# Shaping a minibinder against a DUF1318 protein

The target is a DUF1318 domain-containing protein from Hyphomicrobiaceae, and the sequence shown may be just one domain of it.

Target sequence: MIPTRLFIAAAAILATTTIAAQAHSTRPIDREMDRQAASIEDGRQSGKITWREGRKLRSEQRKIYRARNRFLADGDLNGREYRRLRSMQKSAAWNIVNEKHDGWRRWKILPRVGR

Its site combines an arginine-rich helical surface, including Arg44, Trp51, Arg52, Arg55, Arg58 and Arg62, with a C-terminal stretch from Trp107 to Arg115. The binder is a helical protein of 94 residues.

Starting binder: MSAFEKLKKEFVKAADKVVKGEASEEAKQELLKAMKKEANENTAKALGAEDYIDDNFGDDDKDNPDYIKAEKELVMYGSRADRLWYLIVQVQEA

Computed backbone of the complex, before any changes:
């Protein structure tokens, strides 16, 4: 049985703090940039992404980083700027997935050993 | 034949033994360590060339000798890193 005052206080704190912080904070943007950089390198180290393909993906990451810095140059992110960065990251995430899904079809790599 | 191609041939010979079950676990781990060191060194050189190109040249620089040299280095080191990681993955999966 949860006290009504505890439920109300928790809901109010969550709604006020969560909405304000997430709408204008760079933390979700920066966490996603870190995740995408790691995913690109994982693709390279598992043979799914060549250096050349990885360069295209890293170029997108650089564009997002530059847009982030441009938006922050005059203060905190507004809602429009935040949504723009998330949209760029969504597009970049699809590109990473597509490159990793196309996988090992590149036949330029040396023959397999043990055969 | 380049020094890299000679080294890669030695890695392929050792990797073949690992995949066929003809090498100790210690030999497998020593091979992986050596191949990863080479892959990481080539990755660092490819990143350096890539950063230099991205920082200093644009679309109009295709005939610039400094661009051409950096692009050649980028392709060479990136390709070496790709080939080494392809070999590493096969050894790890053995």

All structures and binding changes here come from computation, and no experiment has checked them. Each variant is compared with the baseline, the best design so far. Replaced residues always belong to the binder, and the residues they touch belong to the target.

## 1. Positions 54 and 85

Problem: What follows from changing aspartate 54 to leucine and tryptophan 85 to tyrosine? Asp54, in helix 2, forms a salt bridge with Arg55. Trp85, in helix 3, rests against Gln45.

Solution: Predicted binding is improved, and this variant becomes the baseline. Leu54 lies against Arg62, while Tyr85 keeps the Gln45 contact. Binder Asp82 loses its salt bridge to Arg44. Arginine's hydrocarbon stem may suit leucine, but either replacement could explain the gain.

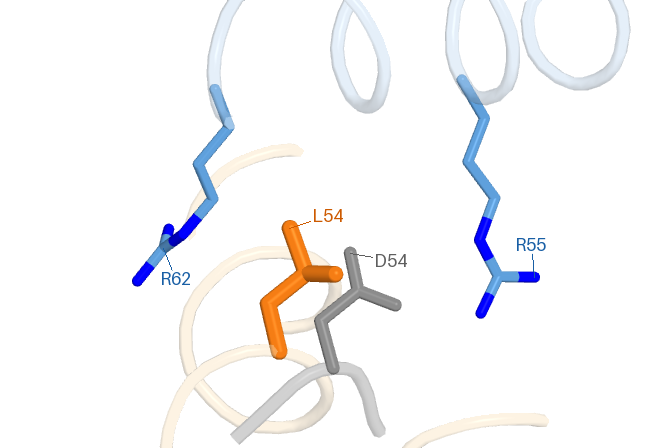
Aspartate 54 to leucine, with the old side chain gray, the new one orange, and target Arg55 and Arg62 blue. Dashes in these pictures mark polar contacts in a single prediction; the text goes by what most predictions agree on, which may be fewer bonds.

## 2. Positions 46 and 71

Problem: Ala46, in helix 2, touches Trp51, and Glu71, in helix 3, pairs with Arg55. How does the binder fare with alanine 46 to asparagine and glutamate 71 to aspartate?

Solution: Computed binding goes down sharply, so the baseline stays. The pose shifts, Asn46 hydrogen-bonds to Arg44, and Asp71 hardly reaches Arg55. Binder Val19 and Lys20 leave Gly114. Crowding beside Trp51, a shortened acid, or both may be responsible.

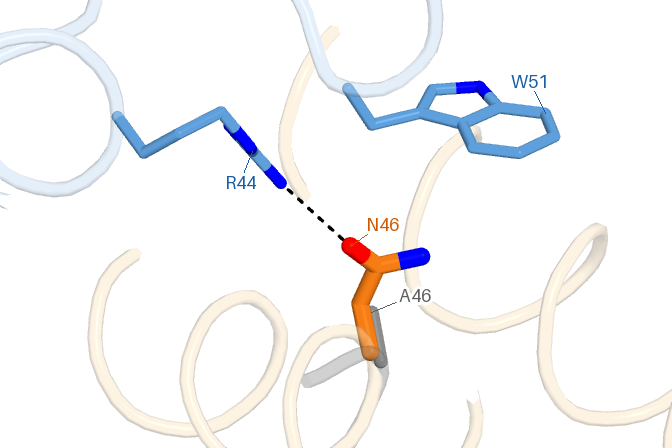
Alanine 46 to asparagine near target Arg44 and Trp51, with the designs superimposed.

## 3. Positions 16 and 53

Problem: Asp16, in helix 1, hydrogen-bonds to the Gly114 backbone, while Ile53, in helix 2, grazes Arg55. What do aspartate 16 to asparagine and isoleucine 53 to methionine do?

Solution: The pair is expected to reduce affinity greatly and is dropped. Asn16 keeps the hydrogen bond and touches Val113, Met53 stays peripheral, and binder Tyr86 loses Pro111. These modest changes leave the size of the loss unexplained.

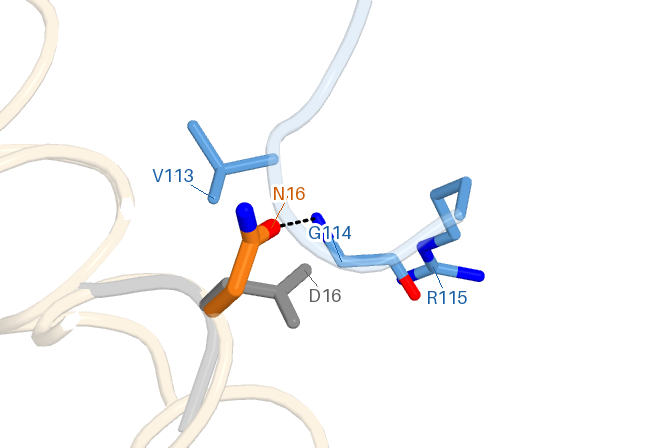
Aspartate 16 to asparagine beside target Val113, Gly114 and Arg115.

## 4. Position 47

Problem: Leu47, in helix 2, sits against Trp51. What is the effect of leucine 47 to phenylalanine?

Solution: Predicted binding is greatly reduced, and leucine stays. The variant has no reliable modelled placement on the target, so contacts cannot supply a reason.

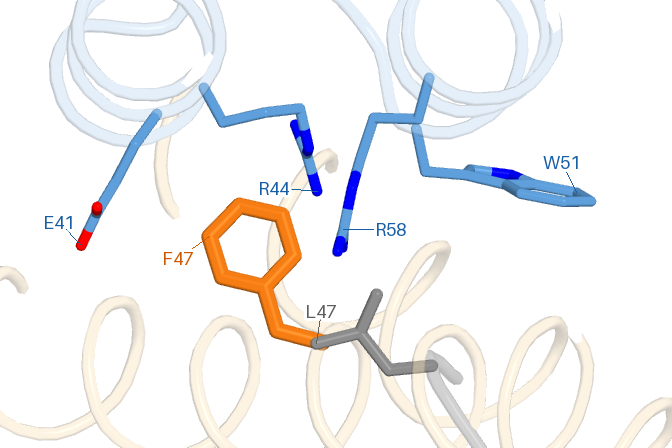
Leucine 47 to phenylalanine, with target Glu41, Arg44, Trp51 and Arg58.

## 5. Positions 50 and 74

Problem: Glu50, in helix 2, hydrogen-bonds to Trp51, touches Arg55 and pairs with Arg58. Leu74, in helix 3, contacts Trp51 and Arg55. What happens with glutamate 50 to glutamine and leucine 74 to valine?

Solution: Computed binding falls steeply, and neither is kept. Gln50 retains only the Arg55 contact, while Val74 keeps both partners. Binder Thr43 loses Arg44 and Trp51. Removing a negative charge among arginines is a plausible cause, although valine may contribute.

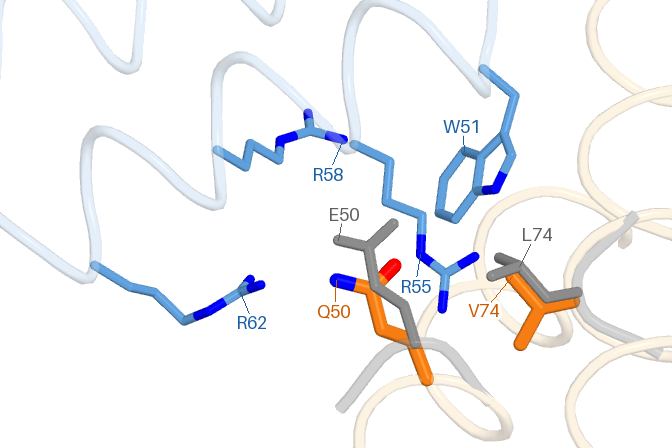
Glutamate 50 to glutamine and leucine 74 to valine, among target Trp51, Arg55, Arg58 and Arg62.

## 6. Positions 47 and 85

Problem: With Leu47 against Trp51 and Tyr85 against Gln45, what comes of leucine 47 to alanine and tyrosine 85 to leucine?

Solution: Predicted binding is reduced, leaving the baseline in place. Ala47 still touches Trp51, but Leu85 only brushes Arg44 and Gln45. Both side chains are smaller and probably cover less of the target.

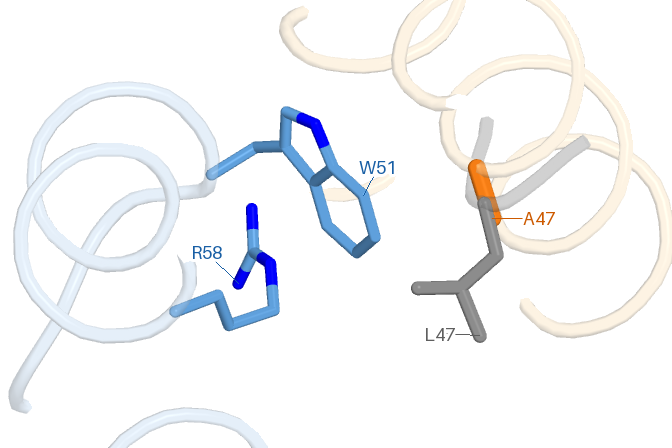
Leucine 47 to alanine near target Trp51 and Arg58.

## 7. Position 82

Problem: Asp82, in helix 3, lies against Thr50 and Trp51 and hydrogen-bonds to the Trp51 backbone. How does aspartate 82 to serine affect binding?

Solution: Computed binding drops heavily, so aspartate stays. No dependable pose emerges. The baseline structure suggests that the carboxylate anchors the start of a target helix, a job the shorter, neutral serine may be unable to do.

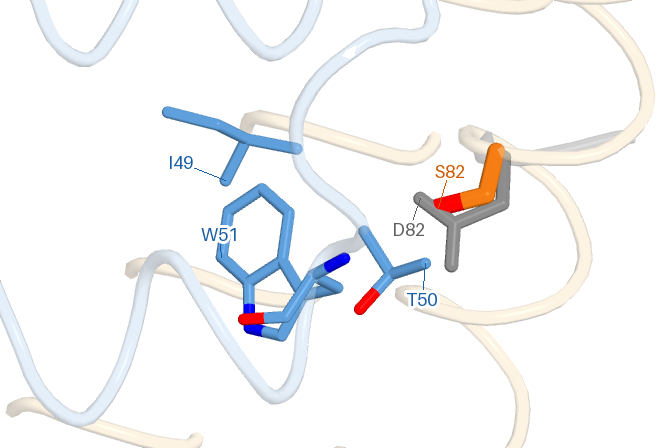
Aspartate 82 to serine beside target Ile49, Thr50 and Trp51, with the designs superimposed.

## 8. Positions 8 and 75

Problem: Neither Lys8, in helix 1, nor Val75, in helix 3, has a lasting target contact. What results from lysine 8 to phenylalanine and valine 75 to aspartate?

Solution: The pair is expected to enhance affinity and enters the baseline. Asp75 forms a salt bridge with Arg52, while Phe8 stays off the interface. Binder Glu50 trades its Trp51 and Arg55 contacts for a bridge to Arg62. The new bridges may explain the gain, though both replacements also make the binder more negative toward a positive site.

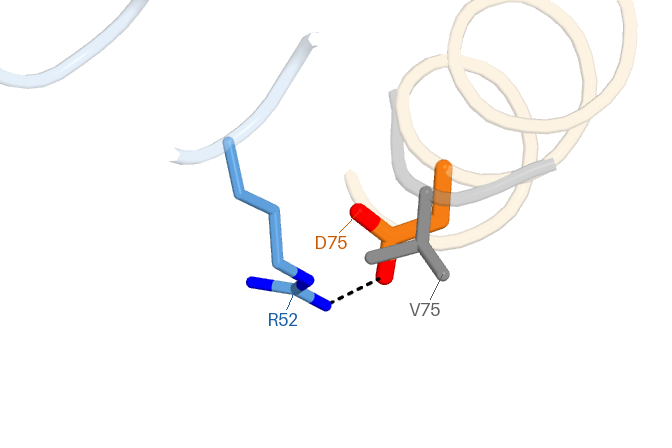
Valine 75 to aspartate near target Arg52.

## 9. Positions 86 and 89

Problem: In helix 3, Tyr86 contacts Trp107, Leu110 and Pro111, hydrogen-bonding to the backbone of the last two. Val89 touches Ser46 and Trp107. What about tyrosine 86 to isoleucine and valine 89 to histidine?

Solution: Predicted binding is essentially unchanged, and the baseline stands. Ile86 meets Gly47, Trp107 and Leu110, while His89 reaches Trp104. Fresh packing may offset the lost hydrogen bonds.

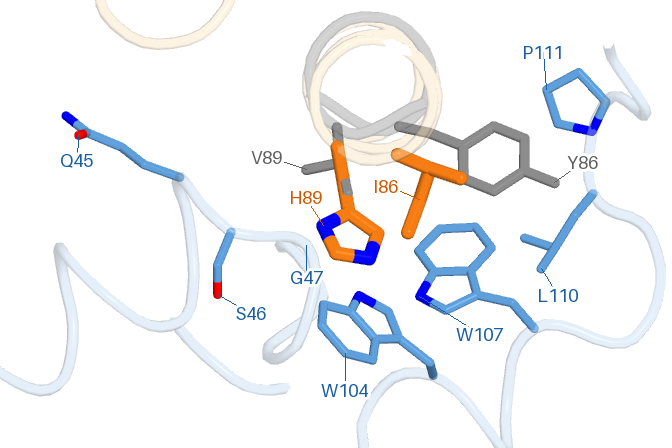
Tyrosine 86 to isoleucine and valine 89 to histidine, near target Ser46, Trp104, Trp107, Leu110 and Pro111.

## 10. Position 81

Problem: Ala81, in helix 3, just skims Arg44. What does alanine 81 to methionine do?

Solution: Computed binding goes down, and alanine is retained. Met81 reaches Trp51, but binder Asp82 stops packing there and binder Thr43 loses its Arg44 hydrogen bond. The longer chain may disturb its neighbours, despite new salt bridges elsewhere.

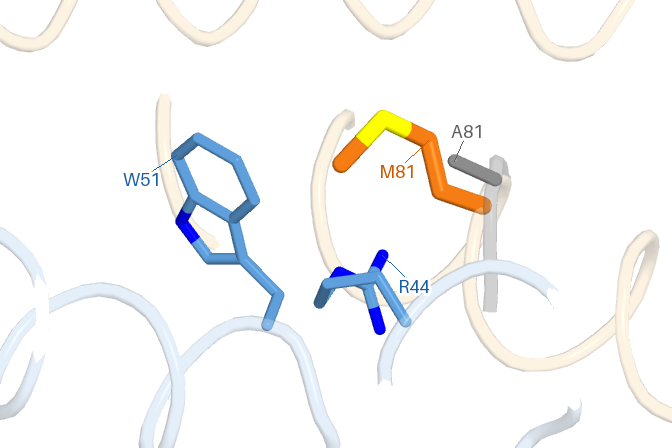
Alanine 81 to methionine beside target Arg44 and Trp51.

## 11. Positions 47 and 50

Problem: Leu47 touches Trp51, and Glu50 now bridges Arg58 and Arg62. What follows from leucine 47 to phenylalanine with glutamate 50 to glutamine?

Solution: A large reduction in affinity is expected, so the variant is set aside. Phe47 contacts Trp51 and Arg58. Gln50 lies along Arg55 and hydrogen-bonds to its backbone, but both salt bridges disappear. As in variant 5, the missing charge is a likely cause.

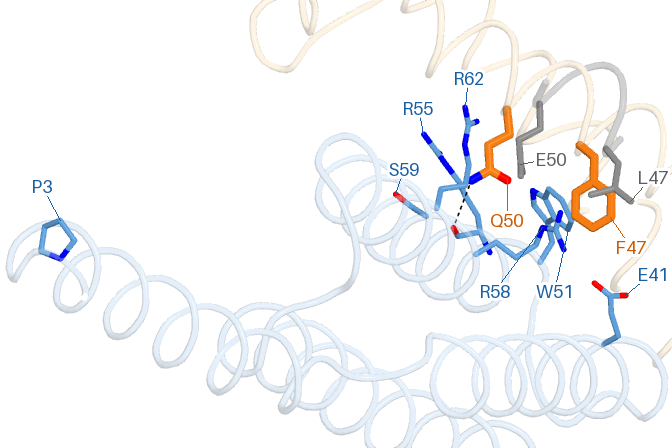
Leucine 47 to phenylalanine and glutamate 50 to glutamine, among target Trp51, Arg55, Arg58 and Arg62.

## 12. Position 43

Problem: Thr43, in helix 2, hydrogen-bonds to Arg44. How does threonine 43 to valine fare?

Solution: Predicted binding is reduced, and threonine stays. Val43 settles against Trp51, with no hydroxyl to offer Arg44. A polar group seems preferable here, although variant 9 loses the same hydrogen bond at no net cost.

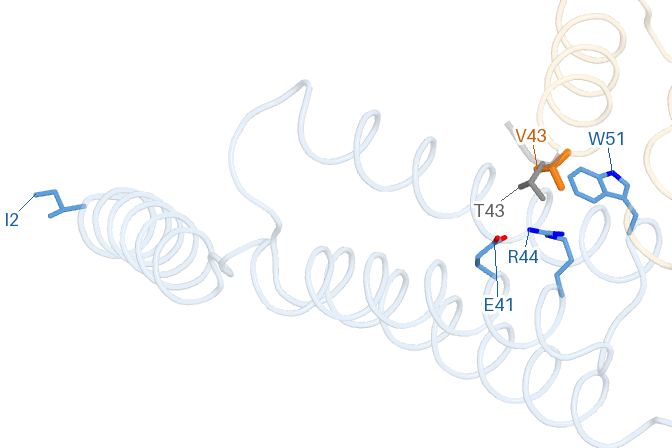
Threonine 43 to valine near target Glu41, Arg44 and Trp51.

## 13. Position 40

Problem: Asn40, in helix 2, has no persistent target partner. What is the effect of asparagine 40 to aspartate?

Solution: Computed binding holds about level, and the replacement is not adopted. Asp40 finds no partner either, suggesting that extra negative charge alone does little.

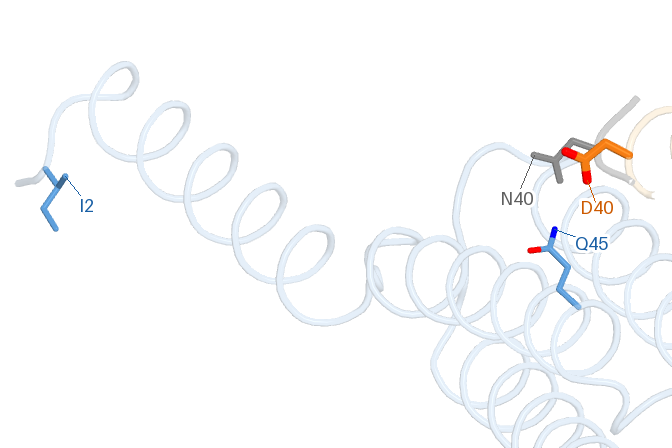
Asparagine 40 to aspartate, with target Ile2 and Gln45.

## 14. Positions 12 and 51

Problem: Val12, in helix 1, grazes Val113, while Asp51, in helix 2, makes no regular contact. What happens with valine 12 to methionine and aspartate 51 to tyrosine?

Solution: Little change in affinity is expected, so the baseline remains. Met12 packs against Val113, and Tyr51 only brushes Arg62. These contacts may be too peripheral to matter.

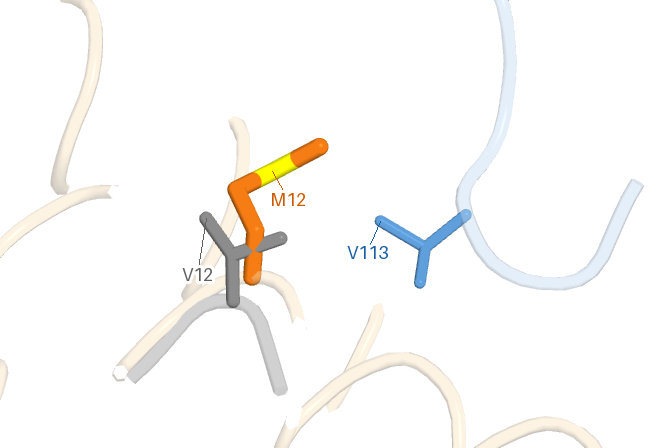
Valine 12 to methionine beside target Val113.

## 15. Position 47

Problem: Leu47 still rests on Trp51. What does leucine 47 to phenylalanine do by itself in the present baseline?

Solution: Computed binding goes up, and Phe47 is carried forward. Its ring contacts Glu41, Trp51 and Arg58, and binder Glu50 regains its hydrogen bond to Trp51. Broader packing plausibly helps, but context matters: variant 4 makes the same replacement without Phe8 and Asp75, and the contacts do not explain the reversal. Variant 11 differs from this one only by Gln50, which ties its loss to replacing Glu50.

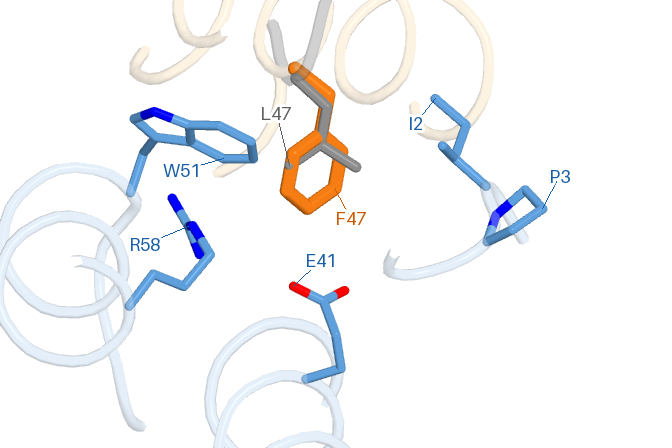
Leucine 47 to phenylalanine among target Glu41, Trp51 and Arg58.

## 16. Positions 47 and 74

Problem: Phe47 touches Glu41, Trp51 and Arg58, while Leu74 touches Trp51 and Arg55. What results from phenylalanine 47 to arginine and leucine 74 to glutamate?

Solution: Predicted binding is about unchanged, and neither is adopted. Arg47 keeps Trp51 but brings positive charge near Arg58. Glu74 keeps both partners, adding a hydrogen bond to Trp51 and a salt bridge to Arg55. Repulsion and attraction may cancel.

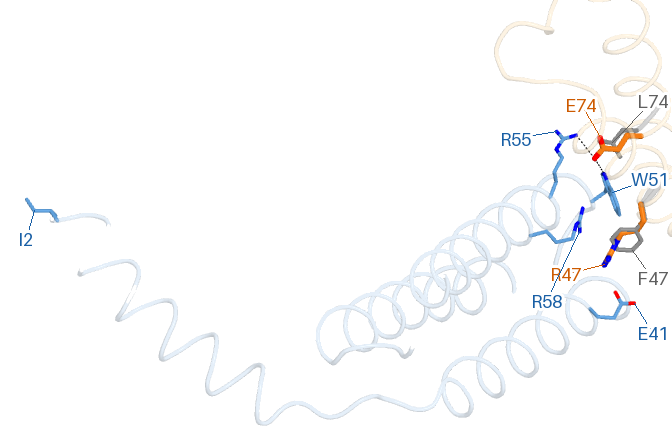
Phenylalanine 47 to arginine and leucine 74 to glutamate, near target Glu41, Trp51, Arg55 and Arg58.

## 17. Position 53

Problem: Ile53 makes only glancing contact with Arg55. How does isoleucine 53 to phenylalanine affect binding?

Solution: Computed binding hardly moves, so isoleucine stays. Phe53 is equally marginal, and the nearby contacts that rearrange appear to balance out.

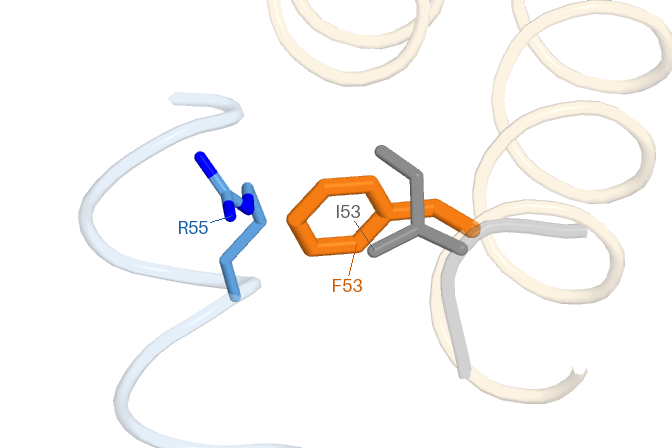
Isoleucine 53 to phenylalanine near target Arg55.

## What this target wants

The best design is variant 15, which carries lysine 8 to phenylalanine, leucine 47 to phenylalanine, aspartate 54 to leucine, valine 75 to aspartate and tryptophan 85 to tyrosine. Its predicted binding is greatly improved over the start, and its interface is modelled with confidence.

Final binder: MSAFEKLFKEFVKAADKVVKGEASEEAKQELLKAMKKEANENTAKAFGAEDYILDNFGDDDKDNPDYIKAEKELDMYGSRADRLYYLIVQVQEA

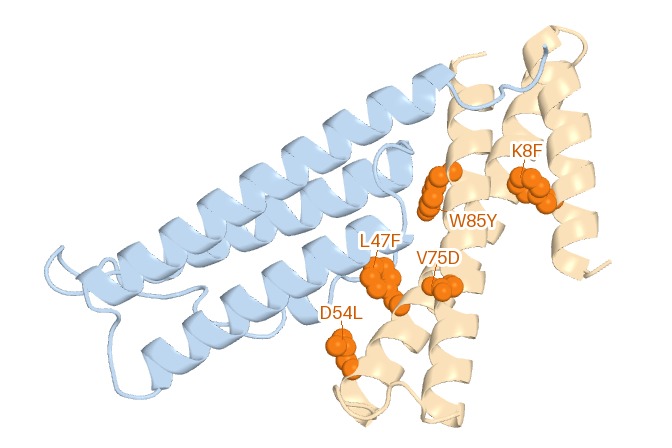
The final complex, with the target pale blue, the binder pale orange and side chains that differ from the start as orange spheres.

The predictions favor a nonpolar surround for target Trp51, supplied by binder Ala46, Phe47 and Leu74, though the benefit of Phe47 depends on the rest of the binder. They also favor acids that reach specific target partners. The clearest cases are binder Glu50, facing Arg58 and Arg62, and Asp82, at the Trp51 backbone. Binder Glu71 and Asp75, paired with Arg55 and Arg52, have support only from double replacements, as do Leu54 against Arg62 and Tyr85 against Arg44 and Gln45.

Beside target Arg44, the models prefer polar threonine at binder position 43 and small alanine at 81. Binder Asp16, Val19, Tyr86 and Gln90 hold the target's C-terminal stretch through packing and backbone hydrogen bonds, with some room for alternatives at 86 and 89.

The predictions argue against neutralizing binder position 50, putting serine at 82, removing the hydroxyl at 43 or adding bulk at 81. The paired replacements at 46 and 71, 16 and 53, and 47 and 85 are also disfavored. Charge or bulk added at the margins, without a close target partner, generally brings little computed benefit.